The starting design was a 78-residue minibinder that laid two helices against a restriction endonuclease from Helicobacter pylori. All structures and binding effects described here were predicted by computation, not measured in a laboratory.

Target sequence: MSEINTYKLIKEKLQAIPNQRLKGSLFEKVCKRFLEEHDSANEYESIKLWSDWELRGNNSDCGIDMVIQTTSKEYIAVQCKFHQDSVSLNELATFFTQLQSGVGEVRFKKGIIITTSDLTSNAQKAIEQIRSNGFFITFMRFSTIKAIWKNTKIP

Starting binder sequence: QVEDDDDDDIRAAMRMWLSFLRAFARVLEEEIEELMAERDSPHVSEEDREEIQAYIEALQELLAAAKRELARLERILQ

This is the structural model for those sequences.
């Protein structure tokens, strides 16, 4: 009864959705809305899903799910991973490549990874290497809220 | 290590999860409304209507779970 993990329940309900494309699209929509609402400093001028982003040119899906243009006219690449297991380097490799190379004439200095799972140690090492190359990567992981919450004594 | 820093980190993580759940619930409400409009469209076959209805019910269960967690976190975080 007191052990009902609402995060786990939400993940199980999402996984039960029979249409895999609907499931993936839903998570991206949620992440986009979250970024819009979490932008307390009003730094994000626009957030475009990859399919809606005009500057992608002829590039197909390359591991970038959406692109933020900031009010200072910088671009942030975002990848969203709804994942049951730890997110491996292989699953992020294309995103890392595109982040560092840019897309067409667009160059990124920042990346955001939003996931429901932890990263493998190799994926974490890759983030550290990319940061050492001068890129800023924000990692937003919602899987650890379950562990924090179970052990928190908030009065 | 200062205990206040640990408490601040935990509450910051909870506030981020709360923000995510709020976005989640809003998107679910919008998706359900869109699916209901599609379900009620005169162009939809009975087979497709039943499939759309199953999606709606799954999303409604998910929305209910998200709202329960929201209410709980809001009480904790005030």
């Amino acid at each position: 009864m007191s052990e009902i993990n609402t995060y786990k329940l939400i993940k199980e309900k999402l996984q039960a959705i029979p249409n895999q494309r609907l499931k993936g699209s839903l998570f991206e929509k949620v992440c986009k809305r979250f970024l819009e609402e979490h932008d307390s400093a009003n730094e994000y001028e626009s957030i475009k899903l990859w399919s809606d982003w005009e500057l992608r040119g002829n590039n197909s899906d390359c591991g970038i799910d959406m692109v933020i243009q900031t009010t200072s006219k910088e671009y942030i690449a975002v990848q969203c991973k709804f994942h049951q297991d730890s997110v491996s380097l292989n699953e992020l490799a294309t995103f890392f490549t595109q982040l560092q190379s840019g897309v067409g004439e667009v160059r990124f200095k920042k990346g955001i990874i939003i996931t429901t799972s932890d990263l493998t140690s190799n994926a974490q090492k890759a983030i550290e290497q990319i940061r050492s190359n001068g890129f800023f990567i924000t990692f937003m992981r919602f899987s650890t809220i379950k562990a924090i919450w179970k052990n928190t004594k908030i009065p | 290590q200062v205990e206040d820093d640990d408490d601040d980190d935990i509450r910051a993580a909870m506030r981020m999860w709360l923000s995510f759940l709020r976005a989640f619930a809003r998107v679910l409400e919008e998706e359900i409304e869109e699916l209901m409009a599609e379900r009620d469209s005169p162009h939809v076959s009975e087979e497709d209507r039943e499939e759309i209805q199953a999606y709606i019910e799954a999303l409604q269960e998910l929305l209910a779970a998200a709202k329960r967690e929201l209410a709980r976190l809001e009480r904790i975080l005030q």

On the binder's first helix, M16, W17, F20 and F24 covered a nonpolar target surface that included I10, F27, V30, F34 and F142. Binder R26, E30 and E31 formed salt bridges with target E37, R33 and K29, respectively. On the second helix, Y55 lay against target P18, N19 and L22, and L62 against target I10, K13 and L14. Each step made substitutions in the parent, the best binder so far, and was judged against it.

The first step substituted I to V at position 10 and F to H at position 24, with a predicted effect that was neutral for binding. The shorter valine lost target I148, while the histidine kept target V30 but traded I10 and L14 for I145 and W149. The binder shifted, and new contacts made by its W17 and F20 may have offset the losses. The parent was retained.

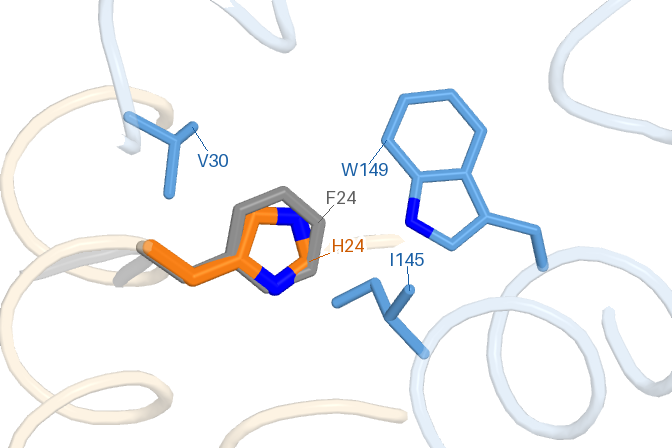
F to H at position 24 with target V30, I145 and W149, the old binder overlaid on the new pose (old side chain gray, new orange, target blue). Each close-up shows one of several predicted models, with close polar atoms joined by dashes; the text counts only contacts that most of the models share.

With I to K at position 10 and A to E at position 23, predicted affinity sank far below the parent's. No reliable pose emerged. Both substitutions put charge where nonpolar side chains had met the target, at I148 and at R33 and F34, and either could have been responsible.

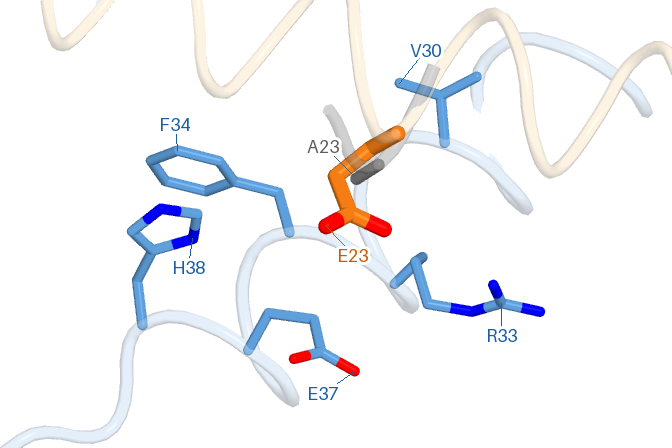
A to E at position 23, with target R33, F34 and E37.

Following F to L at position 24 and R to K at position 72, predicted binding was enhanced. The leucine touched only target V30, and the lysine lost target W149. However, binder W17 gained target I10, and binder S19 hydrogen-bonded to target H38, suggesting that the first helix had settled more favorably. This variant became the parent.

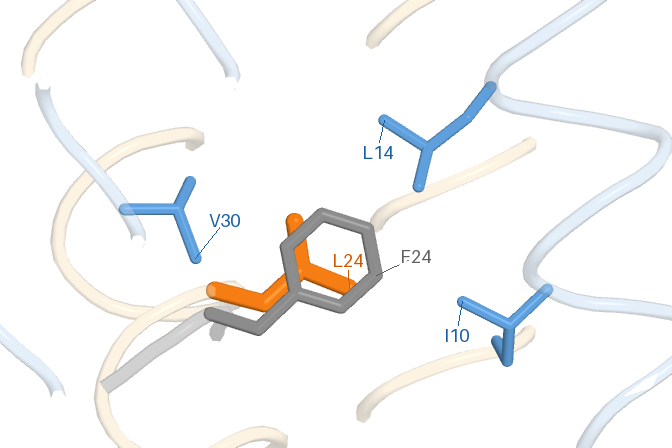
F to L at position 24, with target I10, L14 and V30.

The variant with L to D at position 62 and E to Q at position 69 was expected to bind less tightly. Position 62 lost target I10, K13 and L14, position 69 lost its hydrogen bond to target T6, and the binder moved. A carboxylate is costly to bury and was probably a poor replacement for leucine on this greasy patch.

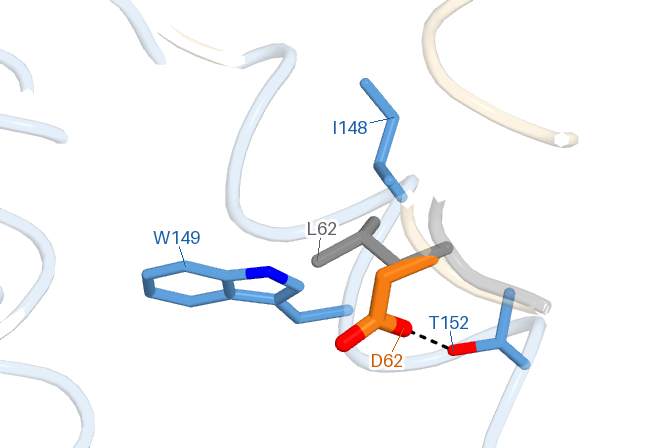
L to D at position 62 with target I148, W149 and T152, the old binder overlaid on the new pose.

Upon substitution of F to I at position 20 and Y to T at position 55, the complex was predicted to form far less readily. The isoleucine kept target F34 and F142 but lost F27 and V30. The threonine only grazed target P18, N19 and L22, without the tyrosine's hydrogen bond to N19. Both aromatic rings had apparently supplied useful reach.

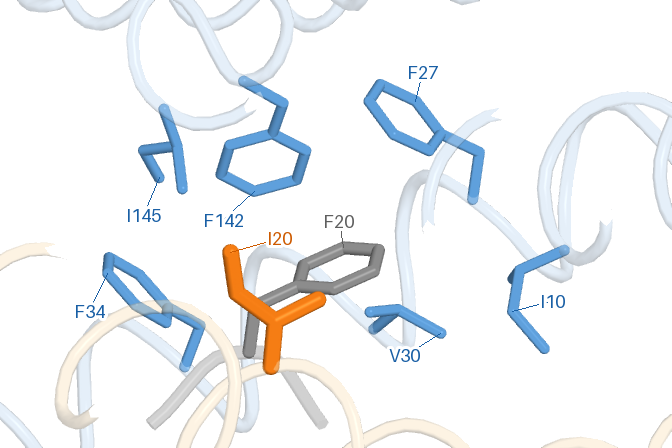
F to I at position 20, with target F27, V30, F34 and F142.

The computed effect of F to M at position 20 and A to F at position 66 was strongly unfavorable. The binder could not be placed with confidence. Flexible methionine may have filled the aromatic pocket poorly, or the new ring may have crowded a site where alanine had just brushed target I10.

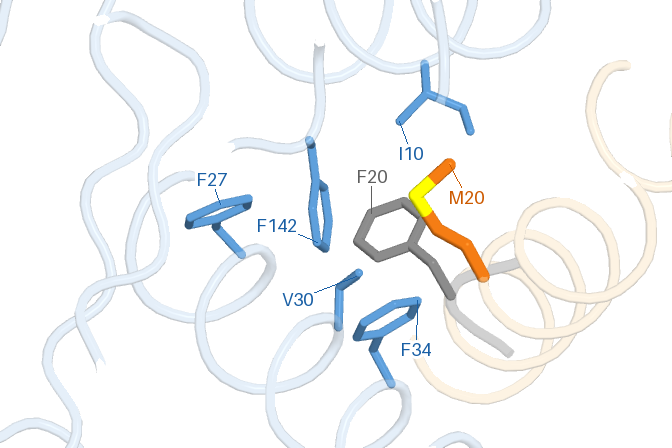
F to M at position 20, with target F27, V30, F34 and F142.

For L to V at position 24 with E to L at position 30, modelled affinity fell well below the parent's. The valine still touched target V30, but binder W17 lost target I10. Leucine at position 30 could not replace the salt bridge to target R33, a plausible part of the cost.

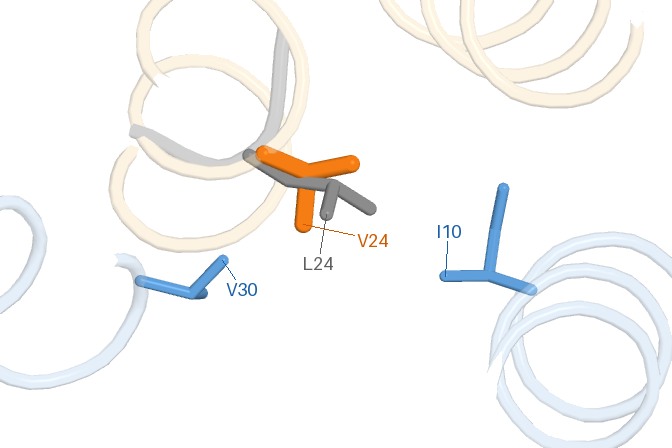
L to V at position 24, with target I10 and V30.

After F to L at position 20 and L to V at position 62, predicted binding was greatly reduced. Like isoleucine before it, leucine at position 20 missed target F27 and V30, while the shorter valine lost target I10. Both substitutions preserved nonpolar character, which suggested that size and shape also mattered.

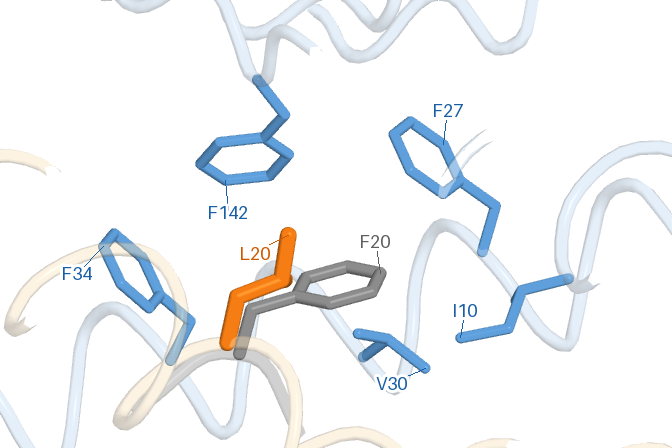
F to L at position 20, with target F27, V30, F34 and F142.

The next variant, A to E at position 13 with L to F at position 59, was expected to bind more tightly. The glutamate rested on target I148, which alanine had scarcely reached. The phenylalanine kept target I17 and extended to L22 and L26, plausibly filling spare nonpolar space. Both were carried into the new parent, though their contributions could not be separated.

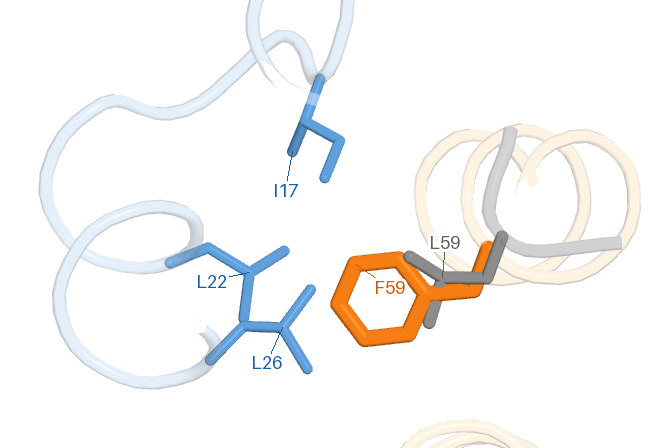
L to F at position 59, with target I17, L22 and L26.

With D to A at position 9 and A to V at position 65, the modelled complex formed less readily. Position 9 made no lasting target contact before or after. The valine added target L9 to its contact with K13, but binder W17 lost target I10 and binder R26 lost target E37. The extra bulk may have disturbed the fit elsewhere.

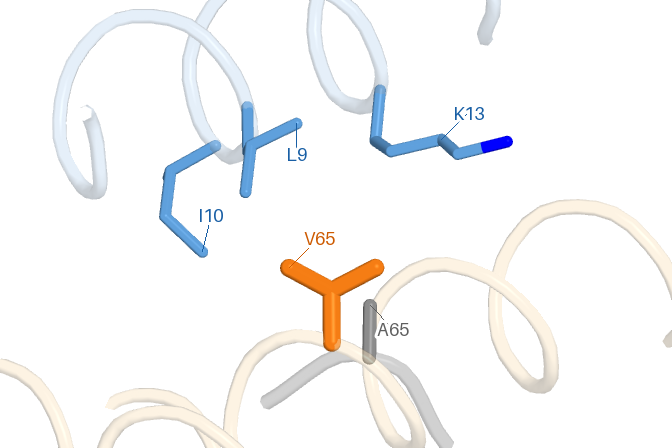
A to V at position 65, with target L9, I10 and K13.

Substituting E to D at position 13 and L to I at position 24 was predicted to be unfavorable. The shorter aspartate lost target I148, while the isoleucine still met target V30. Isoleucine, like valine, branches near the backbone and may have suited this helical position less well than leucine.

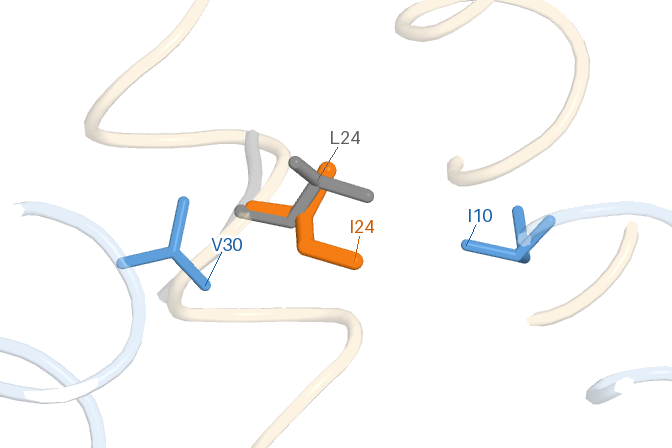
L to I at position 24, with target I10 and V30.

With A to S at position 23 and A to G at position 65, computed affinity dropped far below the parent's. The serine kept target R33 and F34 and even hydrogen-bonded to E37, while the glycine lost target K13. Both residues favor helices less than alanine does, which may have outweighed the new bond.

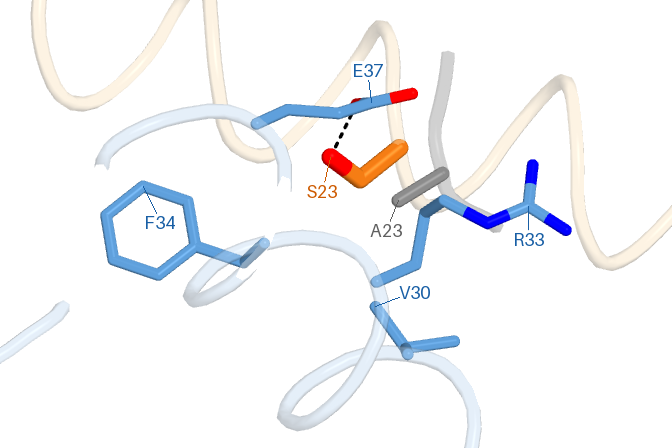
A to S at position 23, with target R33, F34 and E37.

Following V to P at position 27 and E to K at position 51, predicted binding was sharply reduced. No dependable pose was found. The glutamate had hardly touched target N19, whereas the valine had nestled among target K29, V30 and R33. Proline, which interrupts a helix's backbone hydrogen bonds, was the likelier cause.

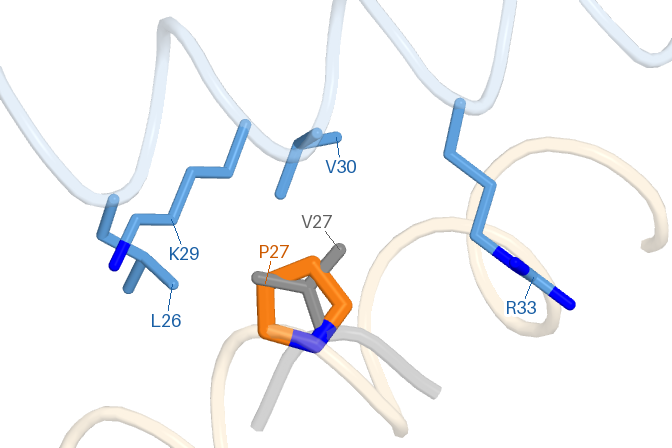
V to P at position 27, with target K29, V30 and R33.

The variant with D to T at position 4 and S to I at position 19 was expected to bind more tightly. Position 4 stayed clear of the target. The isoleucine kept serine's contact with target F34 and added E37 and H38, so broader packing probably helped, although the substitution was not tested alone. This variant became the parent.

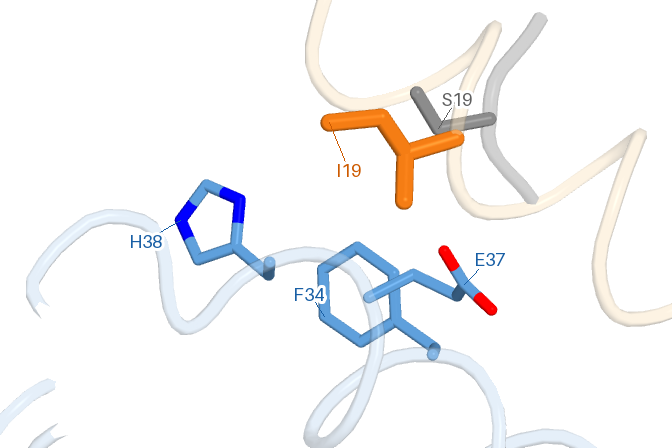
S to I at position 19, with target F34, E37 and H38.

Upon substitution of L to F at position 62 and E to H at position 69, the complex was predicted to form less readily. The phenylalanine added target I17 and L26, and the histidine kept a hydrogen bond to target T6. Yet binder M16 lost target F34 and H38, and binder W17 lost its own bond to target T6. Gains on the second helix seemed to come at the expense of the first.

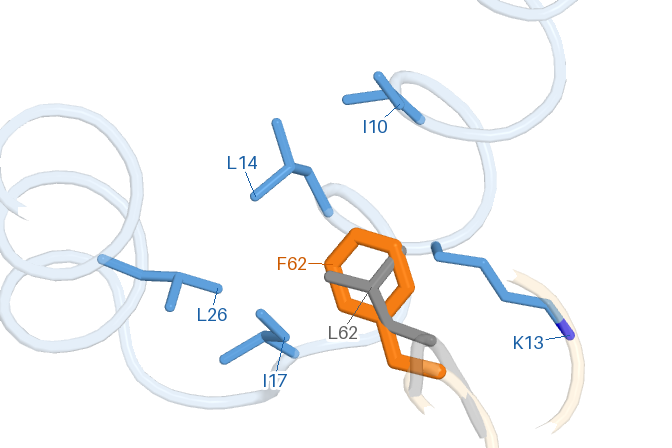
L to F at position 62, with target I10, K13, L14, I17 and L26.

The predicted effect of A to W at position 23 and A to Y at position 66 was strongly unfavorable. No credible arrangement of the complex remained. The alanines had faced target R33 and F34 and target I10, respectively, and one or both sites probably lacked room for a ring.

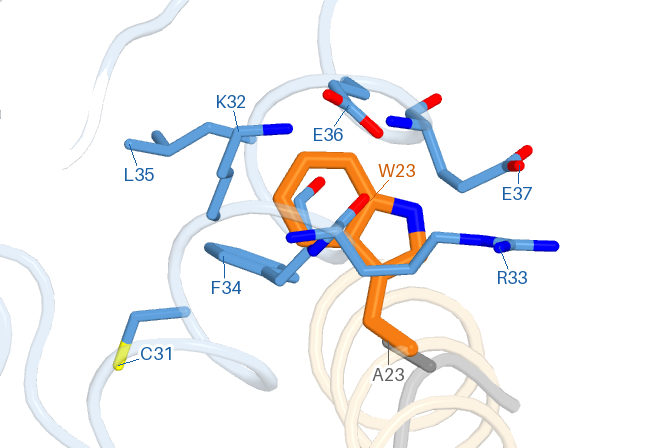
A to W at position 23 with target R33, F34 and E37, the variant overlaid on the earlier design's pose.

For W to V at position 17 with I to Y at position 76, modelled affinity slipped below the parent's. The tryptophan had hydrogen-bonded to target T6 and covered Y7, I10 and F142, whereas the valine reached only target I145. The tyrosine's packing against target T152 and I154 apparently did not compensate.

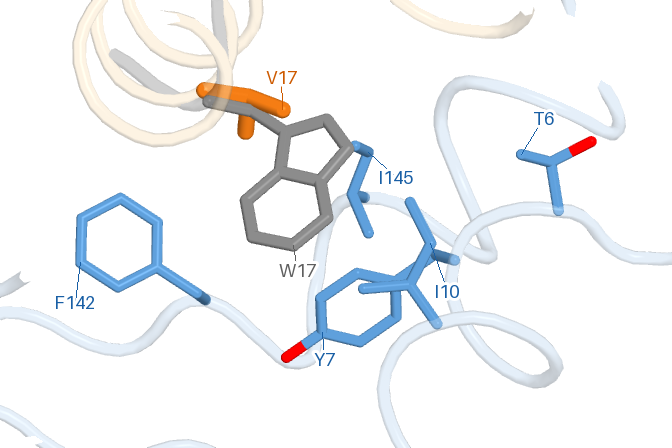
W to V at position 17, with target T6, Y7, I10, F142 and I145.

After A to T at position 23 and E to D at position 61, predicted binding was greatly reduced. The aspartate preserved the salt bridge to target K13. The threonine, however, traded target F34 for V30, and binder F20 lost target F34 too. A branched side chain at position 23 may have wedged the helix away.

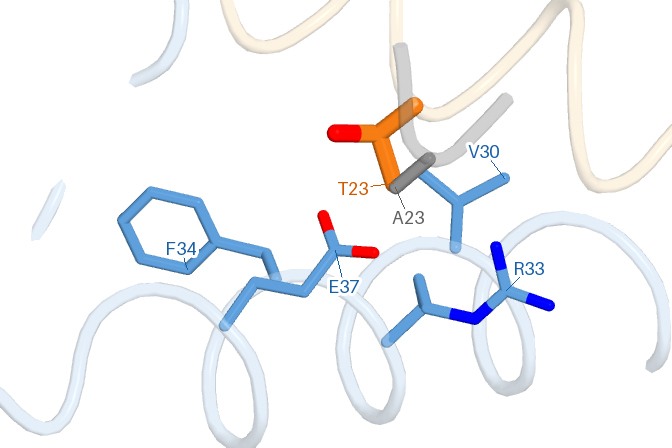
A to T at position 23, with target V30, R33, F34 and E37.

The variant with M to E at position 16 and R to N at position 26 was expected to bind about as well as the parent. The glutamate gave up target F34 and F142 but hydrogen-bonded to H38, while the asparagine removed a positive charge close to target R33. Gains and losses may have cancelled, and the parent was kept.

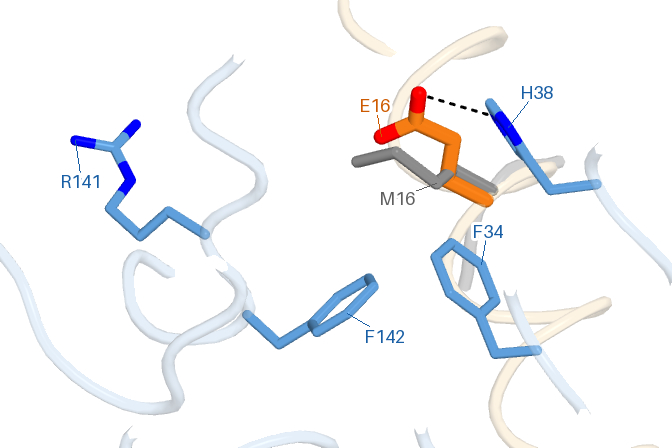
M to E at position 16, with target F34, H38 and F142.

The best design overall therefore carried T4, E13, I19, L24, F59 and K72. It had a confidently modelled interface and was predicted to bind far better than the starting design.

Final binder sequence: QVETDDDDDIRAEMRMWLIFLRALARVLEEEIEELMAERDSPHVSEEDREEIQAYIEAFQELLAAAKRELAKLERILQ

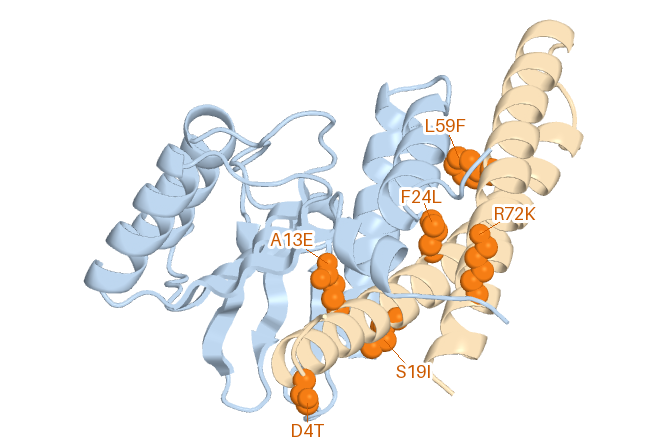
The final complex, with the target pale blue, the binder pale orange and the side chains that differ from the start as orange spheres.

Because substitutions came in pairs, the preferences at individual positions remained inferences. The predictions favored an aromatic core on the binder's first helix, with F20 spanning target F27, V30, F34 and F142, and W17 covering target T6, Y7 and I10. Around it they favored a small alanine at position 23, isoleucine at 19, leucine at 24 and valine at 27. On the second helix, they favored Y55 and F59 over the target patch around I17 and L22, and a medium-sized leucine at 62. At the edges, the best design used E30, E31 and E61 to pair with target R33, K29 and K13, and E13 and E69 to hydrogen-bond to target Y7 and T6.

The predictions disfavored shrinking the aromatic anchors, placing charge on nonpolar patches, enlarging the alanines at 23, 65 and 66, and putting proline or glycine into the helices. Added contacts were not enough when the rest of the interface lost its fit.